User: The target is bacterial phosphopantetheine adenylyltransferase: MSTALYPGTFDPVTKGHLDVLSRACSLFDRVVVAISEGNNSKDTLFDAPTRVRLVEENLGEHPNASVESFCGLLVDYAMEKKASVLVRGLRAVSDFEYEFQMAQMNRHLDSNIETIFLMPNEKYFYTSSQLIKQVHLFGKRETDLVPENVLSALREINRFDRGEDPV

The starting minibinder is: GKTLDEKLKKPDAIDFQVLMRDPELLADFFRKMYKAERKFNKKYNKLIKEGGSEEEIKEAYKKLHKDMLKVIREANQKYFEKKAAQ

In silico complex, binder last:
């Protein structure tokens, strides 16, 4: 049985992420979306349990997908899950250069790990969690680039974070 | 199940292990990807400076996407051609 990990922050998960996930689910017997808890950081818009929930609620079309959070090195987690393949989305050449360096490092740490890049649909090509966060922080209109539960979660942050509106 | 070679026959997937095993393929892949991104950046920066329409910007992204897919497909094709020749 082939198990692939789809690692990332998913803060928040986007339709671009879900498109890559759908693609990975067609290629592997099992796909685990691996959400890095990473740090106790205030660098993420949503905490790890929330990011897991937002992904989990969008897995209904993919019976061979699951989501978990992890701490520590990705290669150690991959060994724990008996996964020999990492799946990443490819969006920009500068992202690709970084991802290539990470794939070489991961192979150095565990020579059995392969990294496969999947090109998202052109509709979602330049969508990132960072862009979604910037659109949200500047009060821009809601977007169709994220699933509905993410849109609802973003509205909840706006309601709680919105103080006195200067205008 | 399916081997990674069988999975690579899909036109929008690339396996880094294939690229890492073939320095000439890797160099050609990066050169073409960088060229595609540079063409996009030139077009995008011109559109932003001149007030390009939303539709023109979307077309620039569509072109980049198509160019990158072409590079991926060519890399996979070269890999399978070299493998078949062995």
């Amino acid at each position: 049985m082939s198990t692939a990990l789809y690692p990332g922050t998913f803060d928040p998960v986007t339709k671009g992420h879900l498109d890559v996930l759908s693609r990975a689910c067609s290629l592997f017997d099992r796909v685990v979306v691996a959400i890095s808890e990473g740090n106790n950081s205030k660098d993420t818009l949503f905490d790890a349990p929330t990011r897991v929930r937002l992904v989990e609620e969008n897995l209904g079309e993919h019976p061979n997908a699951s989501v978990e959070s992890f701490c520590g090195l990705l290669v150690d987690y991959a060994m724990e899950k008996k996964a020999s393949v990492l799946v990443r989305g490819l969006r920009a050449v500068s992202d690709f250069e970084y991802e290539f360096q990470m794939a070489q490092m991961n192979r150095h740490l565990d020579s059995n790990i392969e990294t496969i890049f999947l090109m998202p649909n052109e509709k979602y090509f330049y969508t990132s969690s960072q862009l979604i966060k910037q659109v949200h922080l500047f009060g821009k209109r809601e977007t169709d680039l994220v699933p509905e539960n993410v849109l609802s979660a973003l509205r909840e942050i706006n309601r709680f974070d919105r103080g006195e509106d200067p205008v | 199940g399916k081997t990674l070679d069988e999975k690579l026959k899909k036109p929008d997937a690339i396996d880094f292990q294939v690229l890492m095993r073939d320095p000439e393929l890797l160099a050609d892949f990066f050169r073409k990807m960088y060229k595609a991104e540079r063409k996009f950046n030139k077009k995008y920066n011109k559109l932003i400076k001149e007030g390009g329409s939303e539709e023109e910007i979307k077309e620039a992204y569509k072109k980049l996407h198509k160019d990158m897919l072409k590079v991926i497909r060519e890399a996979n094709q070269k890999y399978f051609e070299k493998k078949a020749a062995q």

Advisor: All structures and changes in binding described here are predicted, not measured.

User: What does D12H+I14L do to the binder?

Advisor: It is predicted to be tolerated, and the start remains the parent sequence. In its loop, H12 trades aspartate's salt bridge with target R23 for a hydrogen bond, while L14, on the strand, rests against target F117 as isoleucine does. Their backbone hydrogen bonds to target M119 and F117 survive, which may be why little changes.

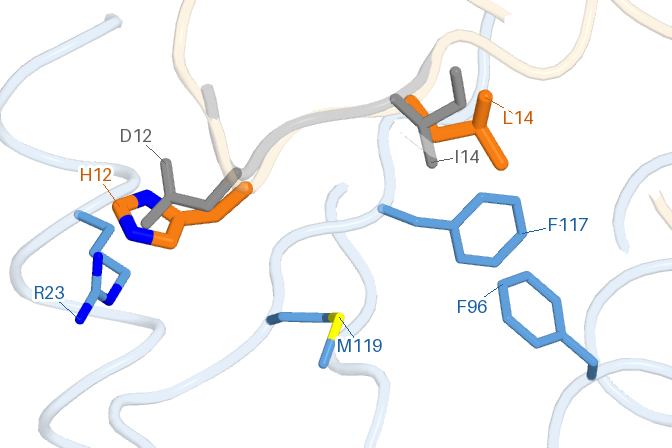
D12H+I14L with target R23, F96, F117 and M119, with old side chains in gray, new ones in orange and target residues in blue. Dashes in these pictures mark polar contacts in a single prediction; some don't hold up in repeat predictions, and the text doesn't count them.

User: What about I14N?

Advisor: This change is predicted to improve binding and is carried forward. Position 14 lets go of target F117 and the binder shifts, bringing its L8 and Q17 against target L27. Binder D12 loses its bonds to target R23 and M119, but binder D15 escapes the like charge of target E114. The gain may come from this rearrangement, since asparagine itself makes no lasting contact.

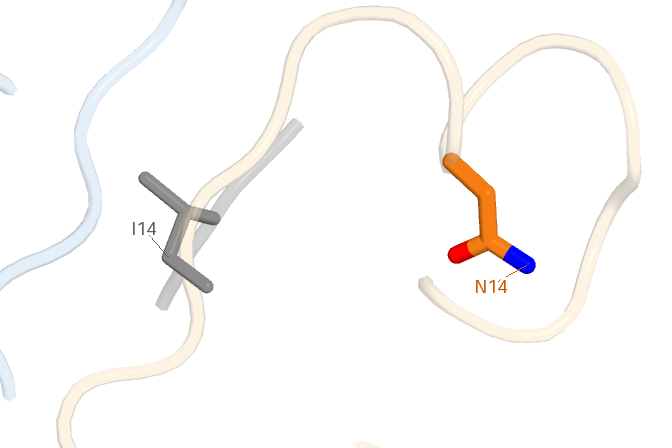
I14N, with the old binder overlaid on the new pose.

User: And R21A+M33Q?

Advisor: The pair is predicted to be severely damaging and is dropped. In the parent sequence, R21 on helix 2 forms a salt bridge with target E114, and M33 on helix 3 lies against target F96. The changes remove that charge and make a nonpolar contact polar. The design cannot be placed reliably, so its new contacts are unknown.

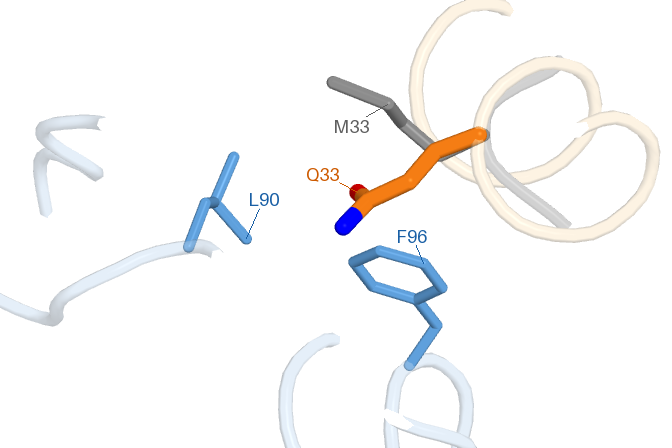
M33Q overlaid on the earlier pose, beside target L90 and F96.

User: How does M33E+K62Y fare?

Advisor: It is computed to be highly unfavorable, again without a reliable pose, so the parent sequence stays. Glutamate would put a charge beside target F96, and tyrosine removes helix 4's positive charge next to target E122. Both this design and the previous one make position 33 polar, which casts suspicion there.

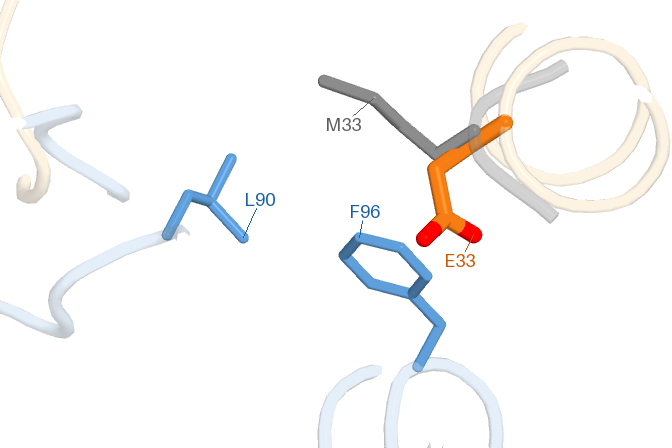
M33E overlaid on the earlier pose, beside target L90 and F96.

User: What happens with R21D?

Advisor: It is computed to be neutral and is not kept. The salt bridge to target E114 goes, and D21 only grazes target R107. The binder shifts, with its L4 reaching target V85 and I116. Since arginine appears dispensable, M33Q is the likelier cause of the damage from R21A+M33Q.

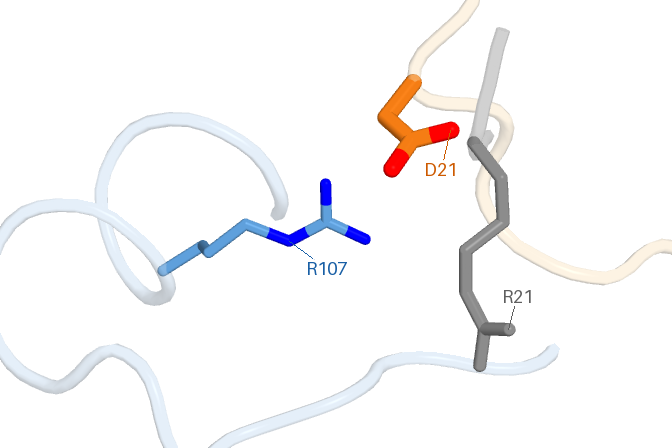
R21D near target R107, with the old binder overlaid on the new pose.

User: And N14I+D15S?

Advisor: This is predicted to be advantageous and becomes the parent sequence. The pose shifts, I14 regains its side-chain contact and backbone hydrogen bond with target F117, and binder F16 meets target F100 and A103. S15 only brushes target T115 and I116. The design differs from the start by D15S alone and ranks above it, plausibly because serine avoids repulsion from target E114.

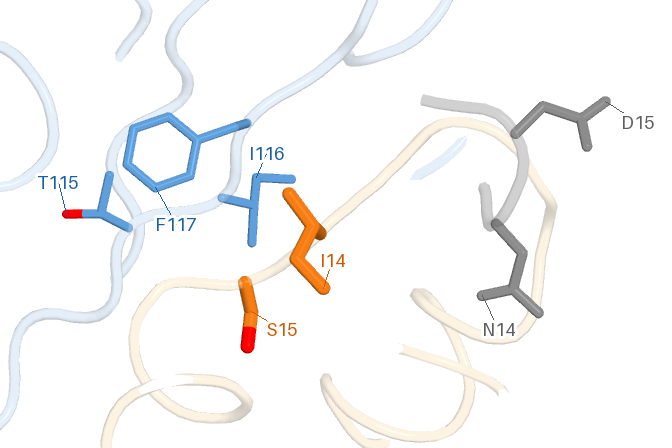
N14I+D15S with target T115, I116 and F117, the old binder overlaid on the new pose.

User: What does I14Y+K58T do?

Advisor: It is predicted to impair binding and is set aside. Y14 touches target M119 instead of F117, and the backbone bonds from binder positions 14 and 16 to the target strand disappear. T58 also loses lysine's contact with target Y126. A bulky ring may disrupt the strand pairing, though neither change is tested alone.

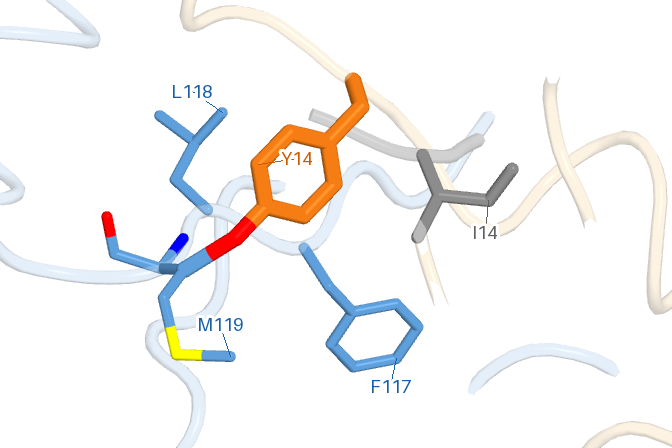
I14Y with target F117, L118 and M119.

User: What about G1S?

Advisor: It is predicted to leave binding about the same, so the parent sequence stands. Neither residue at the binder's N-terminus holds a steady contact with the target.

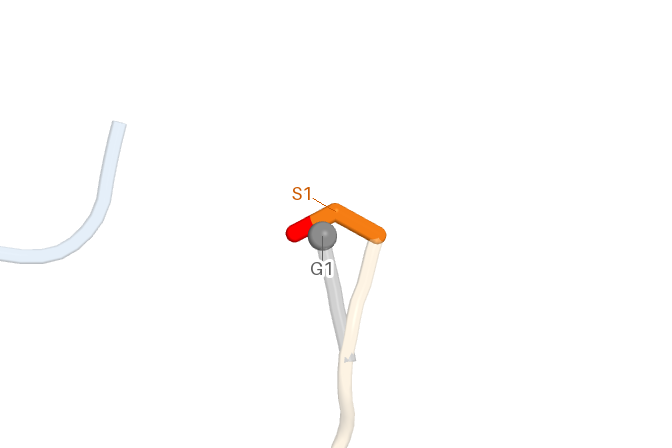
G1S in the binder, with no target residue close enough to show.

User: And K7I?

Advisor: This change is computed to be favorable and is kept. On helix 1, lysine hydrogen-bonds to the backbone of target L27 and touches F28. Isoleucine gives up the bond and nestles against both residues, while binder K2 also reaches L27. A branched hydrocarbon probably suits this greasy patch better than a charged side chain.

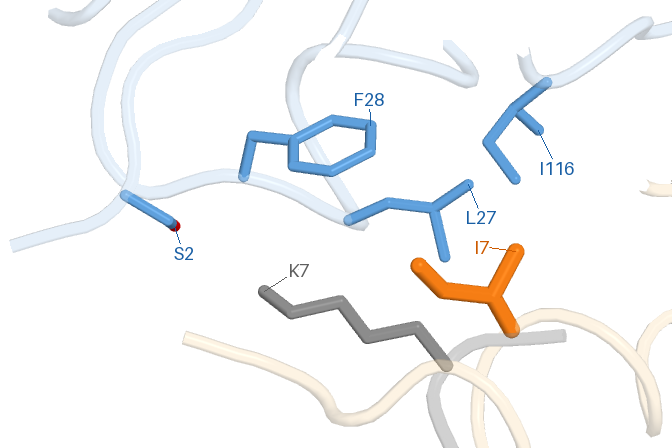
K7I with target S2, L27, F28 and I116.

User: How does K58N+Y61Q compare?

Advisor: The pair is predicted to be tolerated but is not carried forward. On helix 4, position 58 loses target Y126, while Q61 still touches it and binder F40 joins in. That replacement contact may offset the loss.

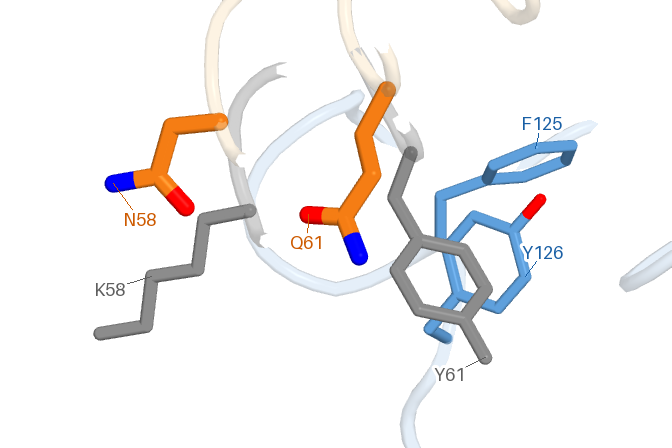
K58N+Y61Q with target F125 and Y126.

User: What does F16L do?

Advisor: It is predicted to improve binding greatly, giving a new parent sequence. Phenylalanine, at the start of helix 2, lies against target F100, A103, Q104 and R107. Leucine sits toward F96, E99 and F100, keeping the backbone bond to target T115, while binder M20 takes over A103. The smaller side chain seems to fit better between the target's helix and strand.

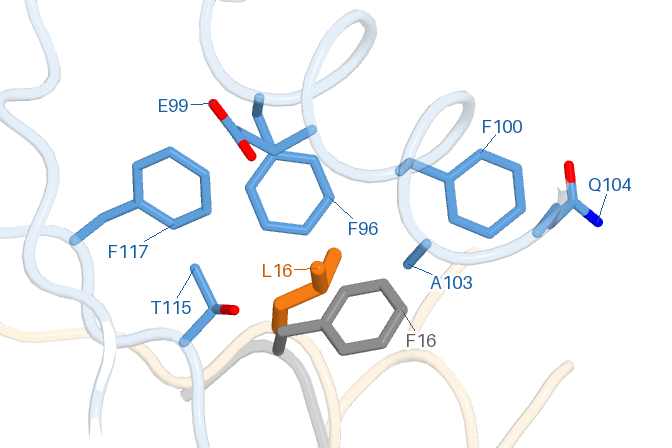
F16L with target F96, E99, F100, A103, Q104, T115 and F117.

User: And G1S+D12G?

Advisor: Together they are predicted to be advantageous, and both are kept. S1 only skims target M1, S2 and D29, losing the backbone bond that glycine makes to D29 in this parent sequence. G12 gives up the salt bridge to target R23 but keeps its backbone bond to M119. The earlier neutral result for G1S points toward D12G, though the contacts do not explain the gain.

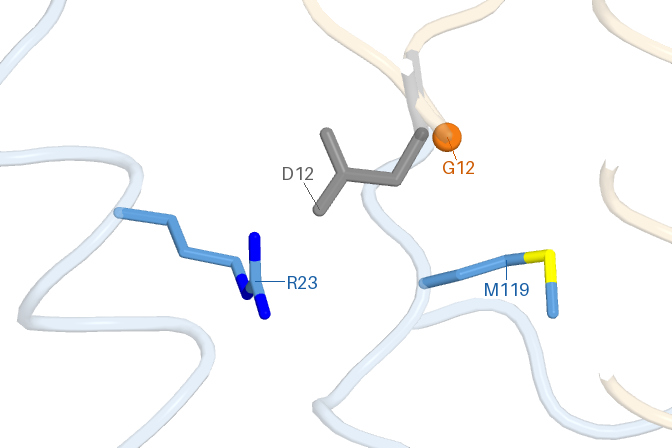
D12G with target R23 and M119.

User: What about L64Y+H65Y?

Advisor: The design is computed to be neutral and is not adopted. On helix 4, Y64 meets target F125 as leucine does. Y65 retains histidine's contacts with target M119, N121, E122 and F125, along with its hydrogen bonds to that loop's backbone. There appears to be room for larger rings, without a net benefit.

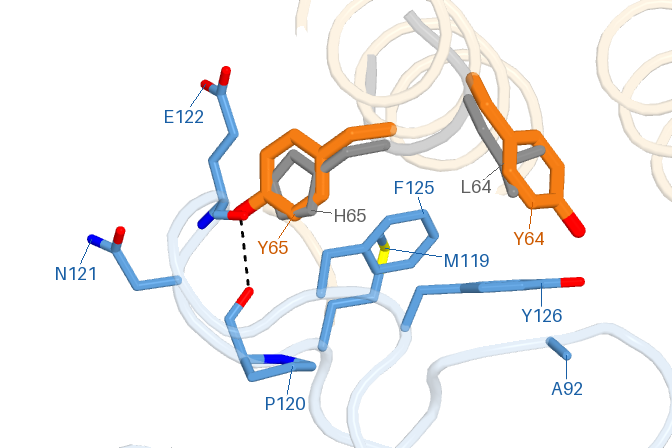
L64Y+H65Y with target A92, M119 through E122, F125 and Y126.

User: How does K2L fare?

Advisor: It is predicted to be tolerated, leaving the parent sequence unchanged. Leucine touches target L27 from the binder's N-terminal loop just as lysine does, suggesting that this contact needs no charge.

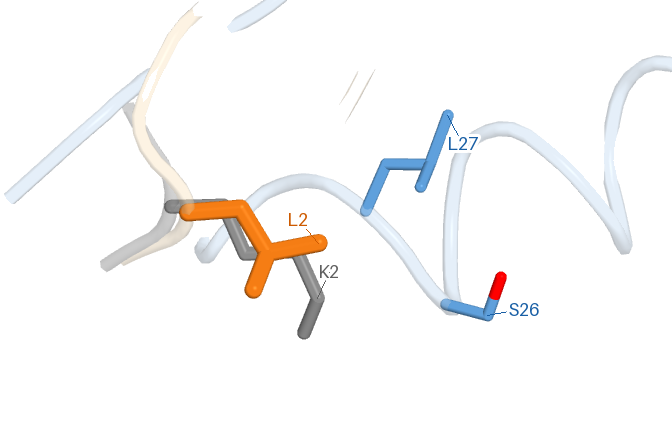
K2L with target S26 and L27.

User: And K2Y+I7D?

Advisor: This combination is computed to be unfavorable and is dropped. Position 2 moves from target L27 to S2 and F28, while D7 keeps target F28 but loses I116. A carboxylate on this nonpolar patch is the likelier problem, although tyrosine may contribute.

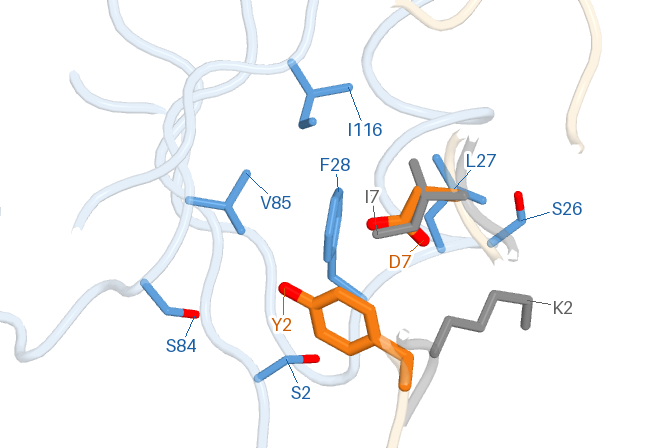
K2Y+I7D with target residues including S2, L27, F28 and I116.

User: What does K2P do?

Advisor: Predicted binding is about unchanged, and lysine stays. Proline keeps the contact with target L27 and adds F28, so binder position 2 seems to accept quite different side chains.

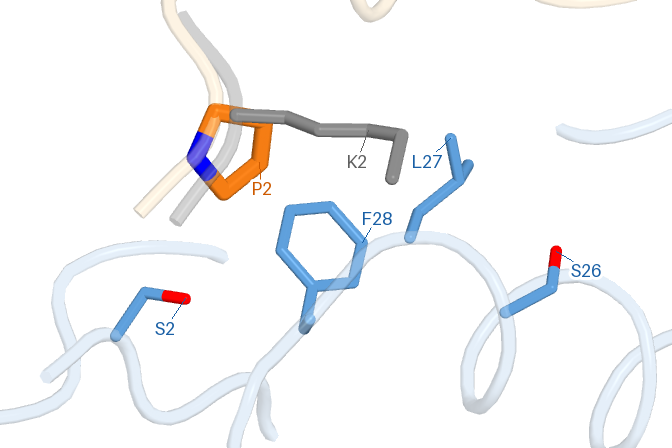
K2P with target S2, S26, L27 and F28.

User: And G12F?

Advisor: It is predicted to be tolerated and is not kept. The ring adds contacts with target R23 and L118, and the backbone bond to M119 persists. Since phenylalanine does about as well as glycine, small size or flexibility is unlikely to explain the earlier gain.

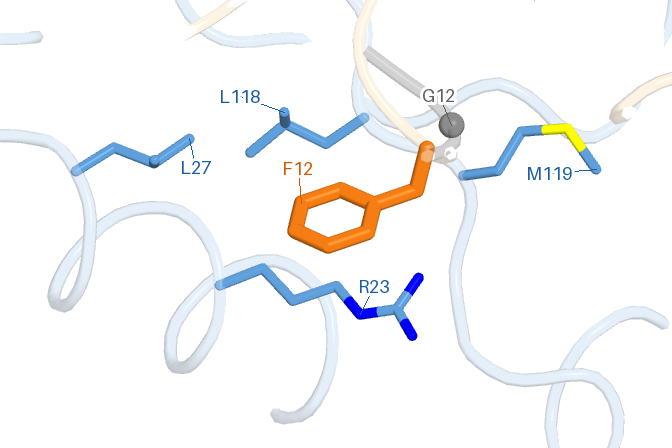
G12F with target R23, L27, L118 and M119.

User: Which design is best overall?

Advisor: G1S+K7I+D12G+D15S+F16L, which is predicted to improve binding greatly over the start. Its sequence is: SKTLDEILKKPGAISLQVLMRDPELLADFFRKMYKAERKFNKKYNKLIKEGGSEEEIKEAYKKLHKDMLKVIREANQKYFEKKAAQ

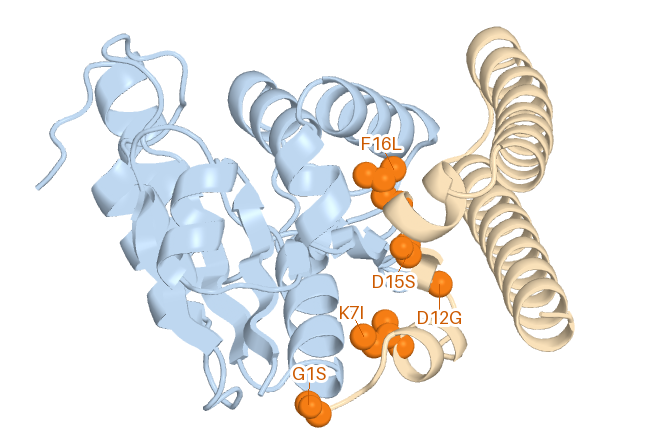
The final complex, with the target in pale blue, the binder in pale orange and side chains that differ from the start as orange spheres.

User: What does this target want from a binder?

Advisor: The predictions favor backbone pairing surrounded by nonpolar contacts. Binder positions 12, 14 and 16 hydrogen-bond to the backbone of target M119, F117 and T115. Position 12 needs no salt bridge, and isoleucine or leucine at 14 preserves the pairing, although asparagine can do well in a shifted pose. Neutral serine is preferred to aspartate at 15, beside target E114.

Leucine is strongly favored over phenylalanine at binder position 16, facing target F96 and F100, and isoleucine over lysine at 7, facing target F28 and I116. The binder's helix 3 covers target V93 and F96 with F29, F30 and M33, while its helix 4 covers target M119 and F125 with L64, H65, M68, L69 and I72. Binder positions 2, 61, 64 and 65 accept the alternatives in the neutral designs without gain.

The changes to avoid appear to be glutamine or glutamate at 33, aspartate at 7 and tyrosine at 14, though each of these is inferred from a design carrying a second change.